Side-chain swaps in a nanobody against protocatechuate 3,4-dioxygenase subunit alpha

The target is the alpha subunit of protocatechuate 3,4-dioxygenase from Mycobacterium ahvazicum, an enzyme of a family that opens aromatic rings. The site lies toward the C-terminal end of the chain and consists mostly of loops, with some helix and strand. The binder is a nanobody, numbered sequentially along its chain rather than by an antibody convention.

Target sequence: MPCAAELVRDSDAGTIRLHGTVYDGDETPVPDALVELWQAGDGCTGWGRAATDSDGHYGFTTVLPQHPPFFALTVFARGLLDRLFTRAYLPGADPGTDPVLGAVDAERRATLLCVPESRKDYRFDIRLQGRRETVFLAYRGAGG

Starting nanobody: EVQLVESGGGLVQAGGSLRLSCVASGIILSGGPMAWYRQPPGNERDWVATIYRGTINYADSVKGRFTVSRDNAKNTLYLQMNSLEPEDTATYYCWDQAHMIWGQGTLVTVSS

Co-folded model of the target and the binder:
């Protein structure tokens, strides 16, 4: 069966992991959430899907996005009325040149950045509620 | 008025040690992700190490030789560099993710 979270093969050059934990408003991991990823890149345009495991952890095997330097993420979870949209930017993203990042309040921009754990591993935790809530991009659809 | 200031760089012979400091002013370091990066001459900025939520991750090229620590009372992030090699020659930068700010950098030159 095809693996929806592996956008490239693990052995391909330039392969990286994007992973993290989805938390609810009480900092409790959320199992059975669904995270969808979209990215553009030279020679690779991809979508992926990953469900969180019993520890609330999701993961993708992919490549670094080049232009623009982010992964677009959509999150579905029990208790959400609609899906939530966010972006996981690479470290060093510049709010002065990215209009979406620039429009986010300065104190909340950091919730949109990956944290490198190696040259091939990036962590992006998603907090659905709370003081350190991940910034979600406005979309008020009638279900989608 | 918010800034990070690195210090401790200089010229050192291969095999030597240096300790870099990154002092924050205008902010209190909150325990969010912080990192050290380096930019070798003529090259792009390259990740060295990240400290986040009590975990420290290192690039393979520095693992075992470099140690990151944080002193919250002094509002300072440290990089202890041991067994330095000429390939470690670079300007070293501190990054604070919570405030999305870089330091000015401190030059480390390792001579053979």
């Amino acid at each position: 069966m095809p693996c929806a979270a592996e956008l490239v093969r693990d052995s391909d050059a330039g392969t990286i992991r994007l992973h993290g934990t989805v938390y609810d408003g009480d900092e409790t991991p959320v199992p059975d959430a669904l995270v969808e990823l979209w990215q553009a890149g030279d020679g690779c345009t991809g979508w992926g899907r990953a469900a969180t495991d019993s520890d609330g952890h999701y993961g993708f095997t992919t490549v670094l996005p080049q232009h623009p330097p982010f992964f677009a993420l959509t999150v579905f979870a029990r208790g959400l009325l609609d899906r939530l949209f966010t972006r996981a930017y690479l470290p060093g993203a510049d709010p002065g040149t990215d209009p979406v990042l620039g429009a986010v309040d300065a104190e909340r921009r950091a919730t949109l950045l990956c944290v490198p754990e190696s040259r091939k591993d990036y962590r992006f935790d998603i907090r659905l509620q709370g003081r350190r809530e991940t910034v979600f991009l406005a979309y008020r659809g009638a279900g989608g | 008025e918010v800034q990070l200031v690195e210090s401790g760089g200089g010229l050192v012979q291969a095999g030597g040690s240096l300790r870099l400091s990154c002092v924050a002013s205008g902010i209190i370091l909150s325990g969010g992700p912080m990192a050290w990066y380096r930019q070798p001459p003529g090259n792009e900025r390259d990740w060295v190490a990240t400290i986040y939520r009590g975990t420290i991750n290192y690039a393979d090229s520095v693992k075992g030789r470099f140690t990151v620590s944080r002193d919250n009372a002094k509002n300072t992030l440290y990089l202890q560099m041991n067994s330095l090699e000429p390939e470690d020659t670079a300007t070293y930068y501190c990054w604070d993710q919570a405030h999305m700010i870089w330091g000015q950098g401190t030059l480390v030159t390792v001579s053979s």

All structures here are computed, and so is every verdict on whether a swap strengthens, weakens or maintains binding; nothing is measured.

In the starting model, the nanobody lies along the target loop from Leu113 to Arg119. Its Pro33 and Tyr52 rest on target Val115, Trp47 covers Pro116, Glu117 and Ser118, and Asn57 also meets Glu117. Binder Thr50 and Gln97 hydrogen-bond to the backbone of target Pro116 and Leu113, respectively, while framework Asp46 forms a salt bridge with Arg119. Binder Arg53 pairs with target Asp125 but sits close to the like charges of Arg123 and Arg127. In CDR3, Met100 lies against a largely nonpolar target patch made of Ala93, Pro95, Leu101, Arg109 and Leu113.

Each mutant is built on, and compared with, the best design so far, called the parent sequence.

1. The first mutant combines P33V in CDR1 with A59Y in CDR2, and is predicted to bind far more weakly. In the parent, Pro33 sits against target Val115, and Ala59 only grazes Arg119. The mutant cannot be placed on the target with confidence, so there are no new contacts to inspect. Either swap could be responsible, and neither is kept.

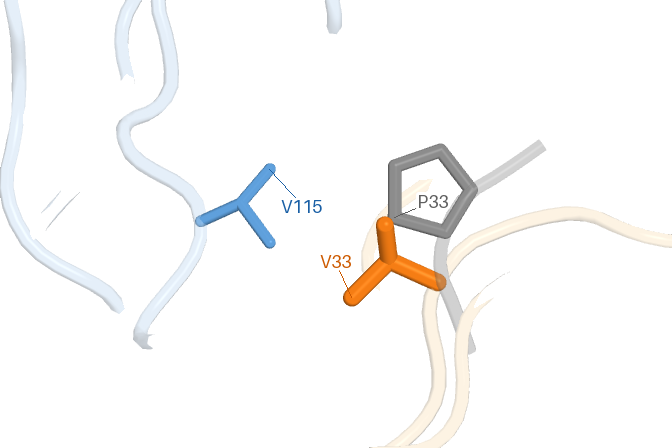
The P33V swap beside target Val115, with the old side chain in gray, the new one in orange and target residues in blue. Dashes in these pictures mark polar contacts in a single prediction; the text goes by what most predictions agree on, which may be fewer bonds.

2. With I28T in CDR1 and M100I in CDR3, predicted affinity is higher. Position 28 makes no lasting contact with the target as either residue. Ile100 retains target Pro95, Arg109 and Leu113 but gives up the methionine's contacts with Ala93 and Leu101. Elsewhere, binder Trp95 settles against target Pro91 and Pro116, while Tyr52 loses its packing on Val115. The shorter, branched isoleucine may let CDR3 seat differently while still offering hydrocarbon to a nonpolar patch, though the swaps are not tested apart. Both enter the parent sequence.

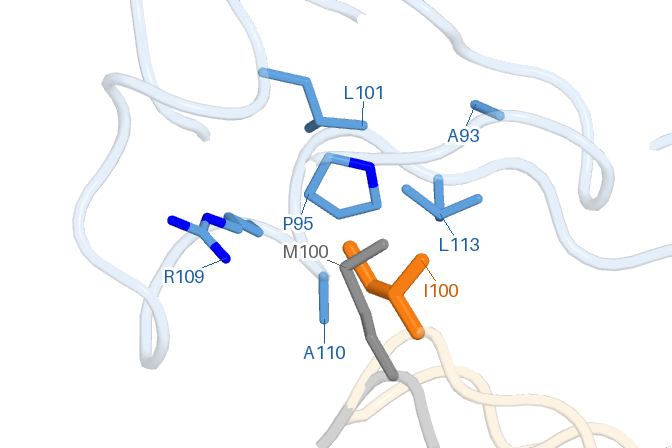
M100I among target Ala93, Pro95, Leu101, Arg109, Ala110 and Leu113.

3. A59T alone is expected to reduce affinity sharply. The parent's alanine hardly reaches target Arg119, yet with threonine there the model finds no reliable binding arrangement. A hydroxyl may be unwelcome at this spot, but the contacts do not explain so large an effect. The parent sequence stands.

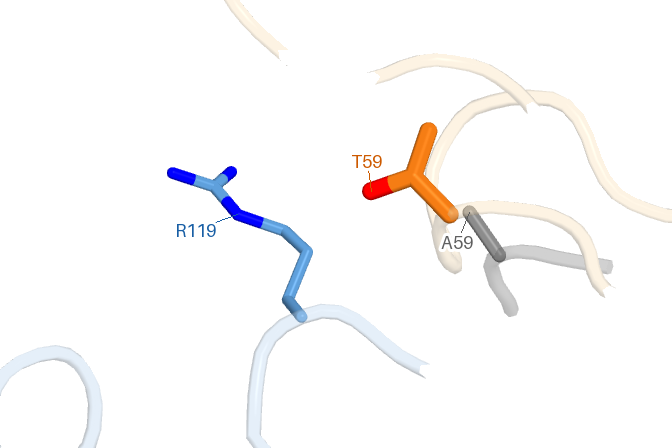
A59T next to target Arg119.

4. The double tryptophan mutant, A35W in CDR1 and R53W in CDR2, is far inferior by the score. Neither Ala35 nor Arg53 holds a steady target contact in the current parent, and the mutant has no well-defined position on the target. Residue 35 usually points into the nanobody's own fold, so a large ring there could disturb the binding face. That is only an inference, and both swaps are dropped.

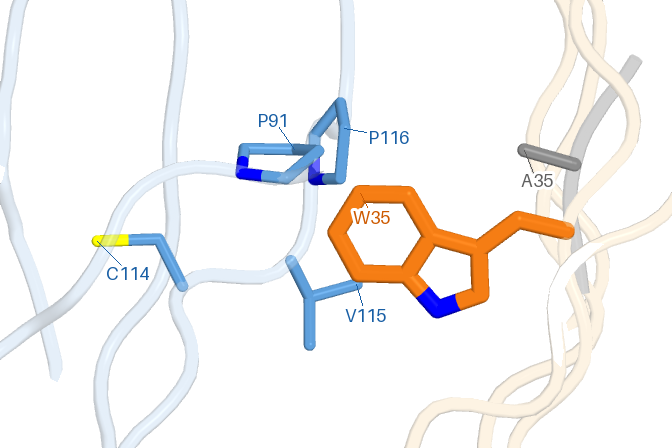
A35W with target Pro91, Cys114, Val115 and Pro116.

5. Predicted affinity is much lower for R53G with I56K, both in CDR2. Neither position engages the target consistently before or after, so the contacts offer no explanation. The new lysine might be a poor neighbor for target Arg123 and Arg127, or might alter the shape of CDR2. The parent sequence is retained.

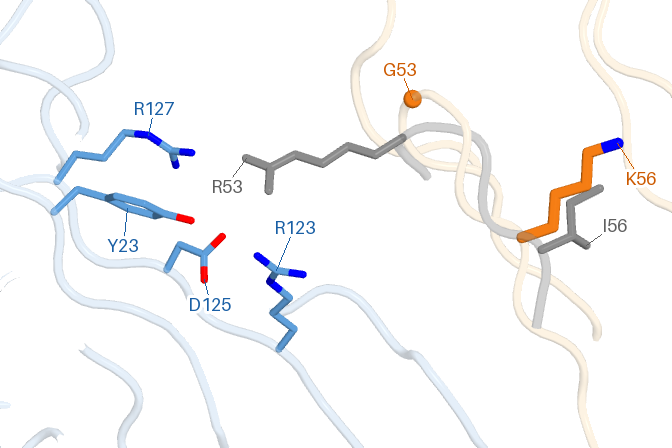
R53G and I56K with target Tyr23, Arg123, Asp125 and Arg127.

6. G32W in CDR1 together with A98G in CDR3 is expected to enhance affinity. Gly32 has no steady partner, whereas Trp32 lies against target Ala110, Thr111 and Arg132. An indole suits this surface, since it can cover small side chains and lie alongside an arginine. Ala98 brushes target Ala110, and Gly98 brushes both Ala106 and Ala110. Binder Gln97 also gains packing on Ala110, while Trp95 loses Pro116. The new tryptophan contacts are the likelier source of the gain, although the glycine may contribute. Both swaps are carried forward.

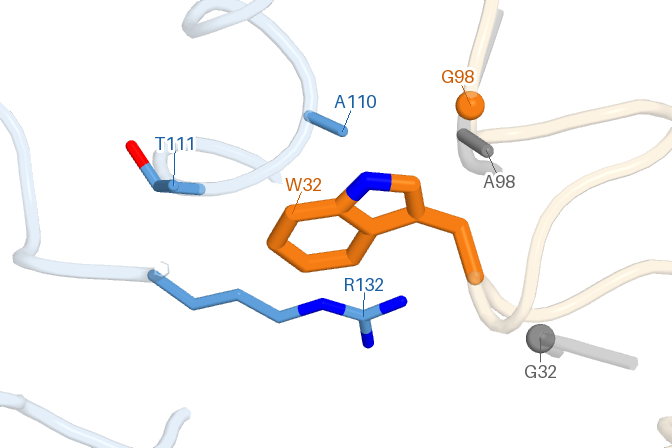
G32W and A98G with target Ala110, Thr111 and Arg132.

7. The mutant carrying Y52K in CDR2 and Q97L in CDR3 is predicted to bind much more weakly. Tyr52 only skims target Val115 and Arg127; Lys52 forms a salt bridge with Asp125 but brings its positive charge close to Arg123. Gln97 hydrogen-bonds to the backbone of target Ala110 and Leu113. Leu97 still lies against both residues and adds Val115, but its side chain cannot make those bonds. Binder Trp32 also slips off Thr111. Charge repulsion and unsatisfied backbone groups are both plausible costs, and neither swap is adopted.

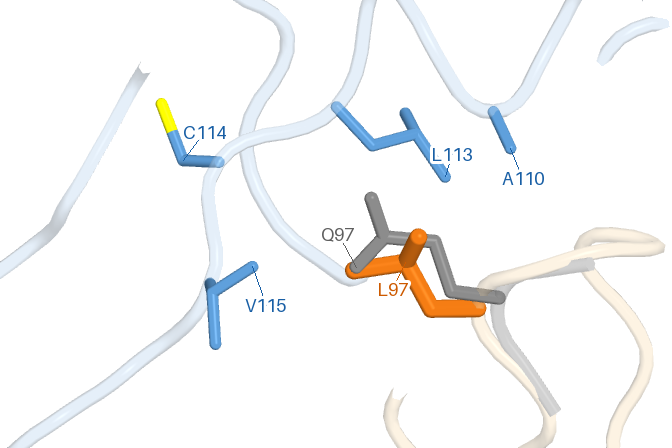
Q97L against target Ala110, Leu113, Cys114 and Val115.

8. G98F leaves predicted affinity essentially unchanged. The glycine makes only glancing contact with target Ala106 and Ala110, while the phenylalanine reaches Glu107. There is evidently room for a ring, but a charged glutamate probably offers it little reward. The parent sequence keeps Gly98.

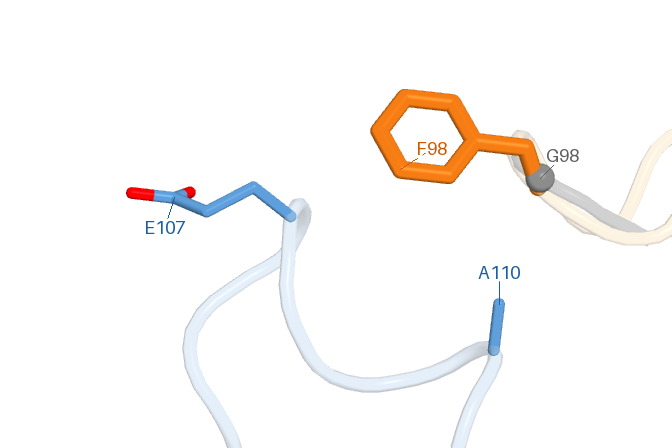
G98F near target Glu107 and Ala110.

9. Pairing Y52W with N57D in CDR2 lowers predicted affinity steeply. In the parent, Tyr52 is in light contact with target Val115 and Arg127, and Asn57 rests on Glu117. The mutant yields no dependable complex. Aspartate at 57 would put a negative charge beside that glutamate, and the larger ring at 52 might be hard to accommodate, but neither idea can be checked here. Both swaps are discarded.

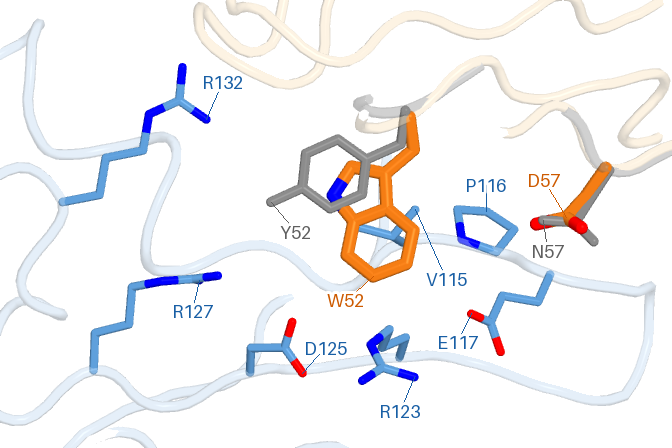
Y52W and N57D overlaid on the parent's pose, with target Val115, Pro116, Glu117, Arg123, Asp125, Arg127 and Arg132.

10. P33V returns, now with W95F in CDR3, and the mutant is markedly inferior by the score. Val33 meets target Val115 as the proline does, and Phe95 meets Leu113 as the tryptophan does. The differences lie elsewhere. Binder Tyr52 gains packing on Val115 and Arg123 and a hydrogen bond to Asp125, while Gln97 loses both its packing and its backbone hydrogen bond at Ala110. This suggests a shift toward CDR2 at the expense of a more valuable CDR3 contact, though either swap could cause it. The parent sequence is unchanged.

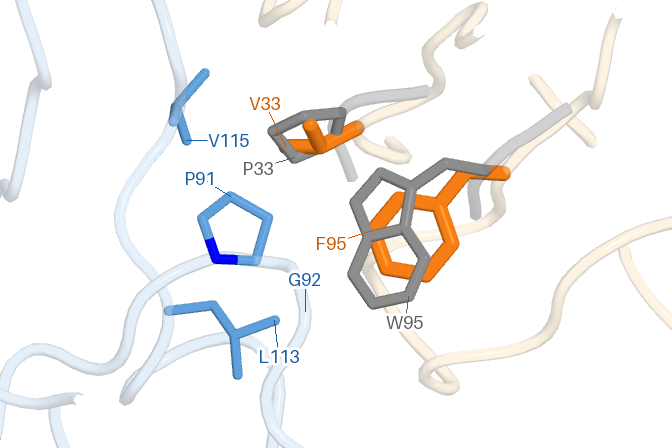
W95F and P33V with target Pro91, Gly92, Leu113 and Val115.

11. The single swap P33A is predicted to bind more tightly. Alanine keeps the contact with target Val115, and its neighbors gain. Binder Tyr52 returns to Val115, while Trp95 regains Pro116 and hydrogen-bonds to the backbone of Pro91. A smaller residue at 33 appears to let the surfaces close, which would fit the poor showing of both valine mutants. Ala33 joins the parent sequence.

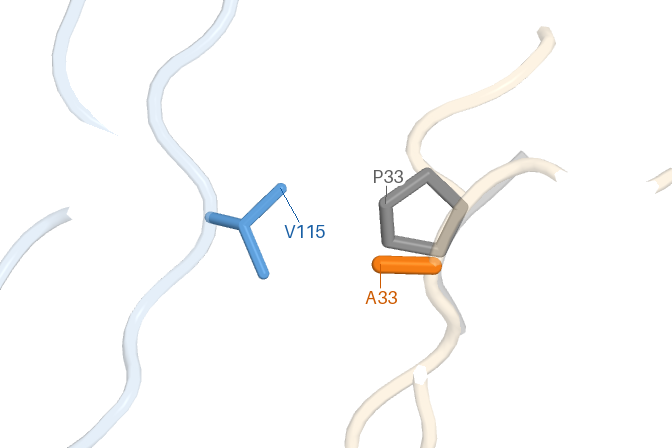
P33A facing target Val115.

12. For A59L in CDR2 with Q97R in CDR3, predicted affinity is about the same. Leu59 turns the alanine's marginal touch on target Arg119 into real packing. Arg97 preserves the glutamine's hydrogen bonds to the backbone of Ala110 and Leu113 and extends its packing from Ala110 to Leu113 and Val115, but binder Trp32 loses Arg132. Gains and losses may cancel. Set beside the leucine in mutant 7, this suggests that position 97 needs a hydrogen-bond donor. Neither swap is taken up.

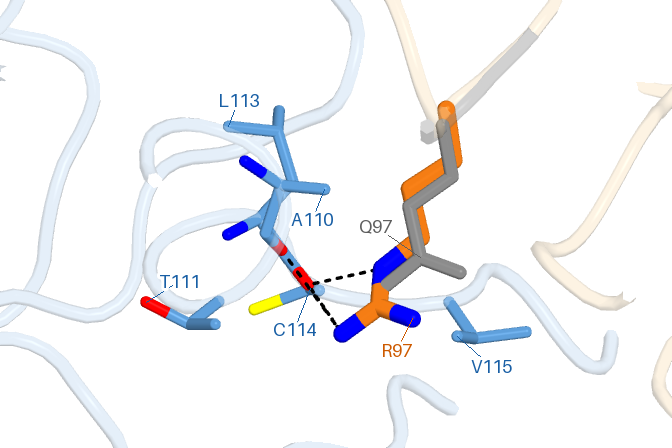
Q97R along target Ala110, Thr111, Leu113, Cys114 and Val115.

13. R53G on its own is expected to have little effect on affinity. In this parent, Arg53 sits near the like charge of target Arg127; glycine removes that encounter and makes no steady contact in its place. This shifts suspicion for mutant 5 toward I56K, although the parent has changed in between. Arg53 stays.

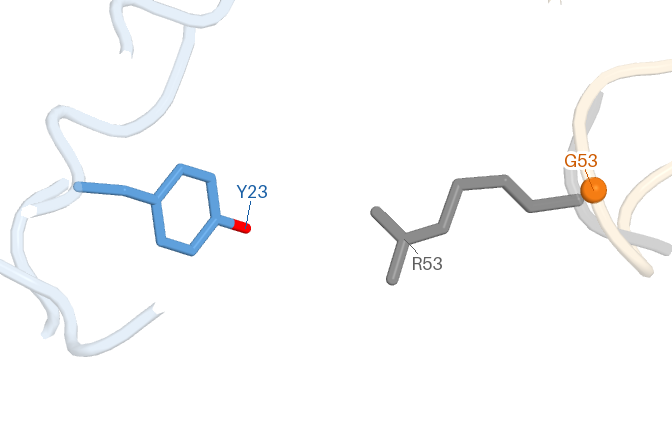
R53G with target Tyr23.

14. The mutant with Y52D and A59I, both in CDR2, is superior by the score. Asp52 trades the tyrosine's packing on target Val115 for a salt bridge with Arg123, the residue whose charge Lys52 opposes in mutant 7. Ile59 lies against Arg119, which the alanine scarcely reaches, and framework Trp102 gains a contact with target Pro91. The salt bridge is an attractive explanation, but the swaps are not separated. Since isoleucine is branched like threonine and larger, the result of mutant 3 looks more like a matter of polarity than of bulk. Both swaps pass into the parent sequence.

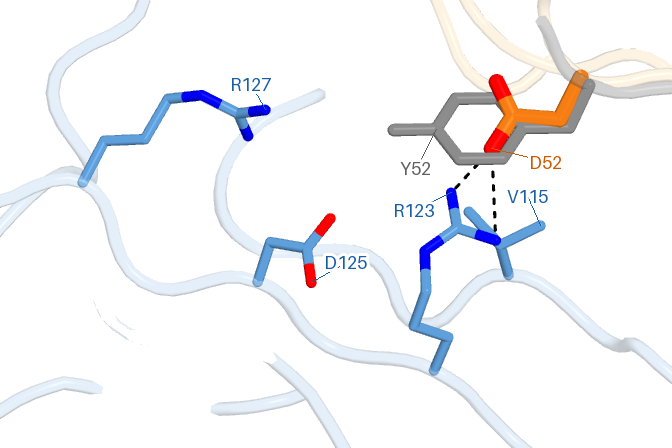
Y52D with target Val115, Arg123, Asp125 and Arg127.

15. S30D in CDR1 makes no appreciable difference to predicted affinity. Ser30 has no regular partner, whereas Asp30 makes a backbone hydrogen bond with target Arg132, though no salt bridge. Meanwhile binder Asn57 loses its contact with Glu117, which may offset any benefit. The parent sequence keeps its serine.

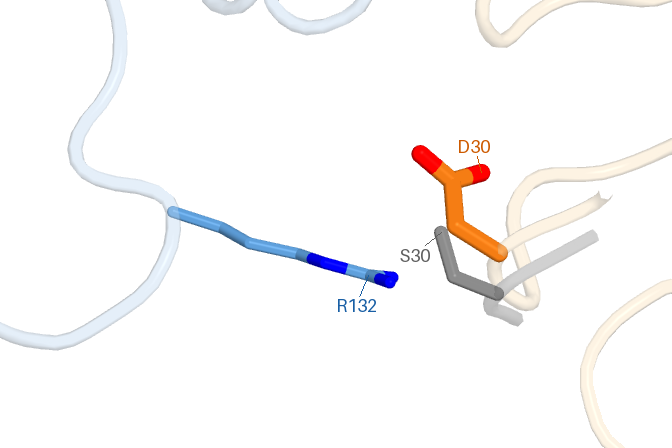
S30D near target Arg132.

16. With S30G and G31A in CDR1, the mutant is predicted to bind about as well as its parent. Position 30 stays clear of the target. Gly31 just reaches target Arg132, and Ala31 makes a backbone hydrogen bond with it. As in the previous mutant, such a bond brings no clear gain, perhaps because water serves this arginine about as well. Neither swap is kept.

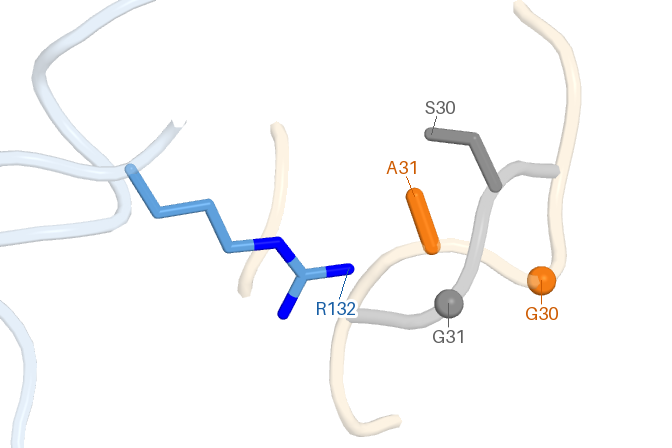
G31A and S30G near target Arg132.

The best design overall is mutant 14, which carries I28T, G32W, P33A, Y52D, A59I, A98G and M100I. It is predicted to bind far more tightly than the starting nanobody, and its interface is modelled with confidence.

Final nanobody: EVQLVESGGGLVQAGGSLRLSCVASGITLSGWAMAWYRQPPGNERDWVATIDRGTINYIDSVKGRFTVSRDNAKNTLYLQMNSLEPEDTATYYCWDQGHIIWGQGTLVTVSS

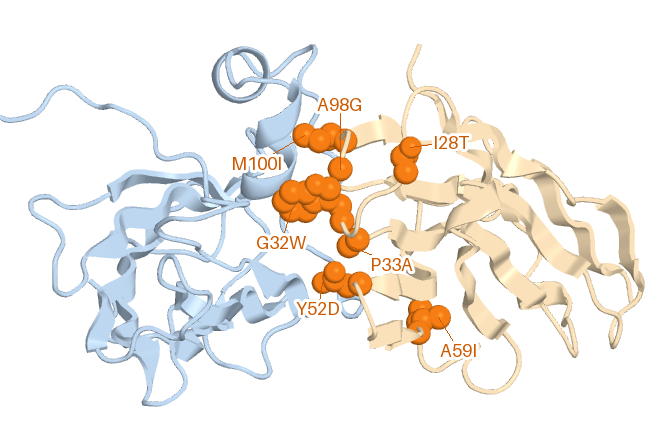
The whole final complex, with the target in pale blue, the binder in pale orange and the side chains that differ from the start as orange spheres.

The predictions favor a binder that combines hydrophobic cover with hydrogen bonds to the target's backbone. In CDR3, that means Ile100 on target Pro95, Leu101, Arg109 and Leu113, Trp95 on Pro91, Leu113 and Pro116 with a bond to the Pro91 backbone, and a donor such as glutamine at 97 for the backbone of Ala110. In CDR1, the favored combination is a large aromatic at 32, across target Ala110, Thr111 and Arg132, and a small alanine at 33 against Val115.

Around the target's arginines, the models prefer an acid at binder position 52 for Arg123 and an aliphatic side chain at 59 for Arg119. Binder Asp46, Trp47 and Thr50 hold the loop from Pro116 to Arg119 in both the starting and final designs, though no swap tests them. Positions 30, 31, 53 and 98 tolerate some change without predicted gain.

The clearest thing to avoid is threonine at 59. The predictions also caution against tyrosine at 59, valine at 33, tryptophan at 35 or 53, lysine or tryptophan at 52, lysine at 56, aspartate at 57, phenylalanine at 95 and leucine at 97, but each of these appears only alongside another swap, so its share of the loss is uncertain.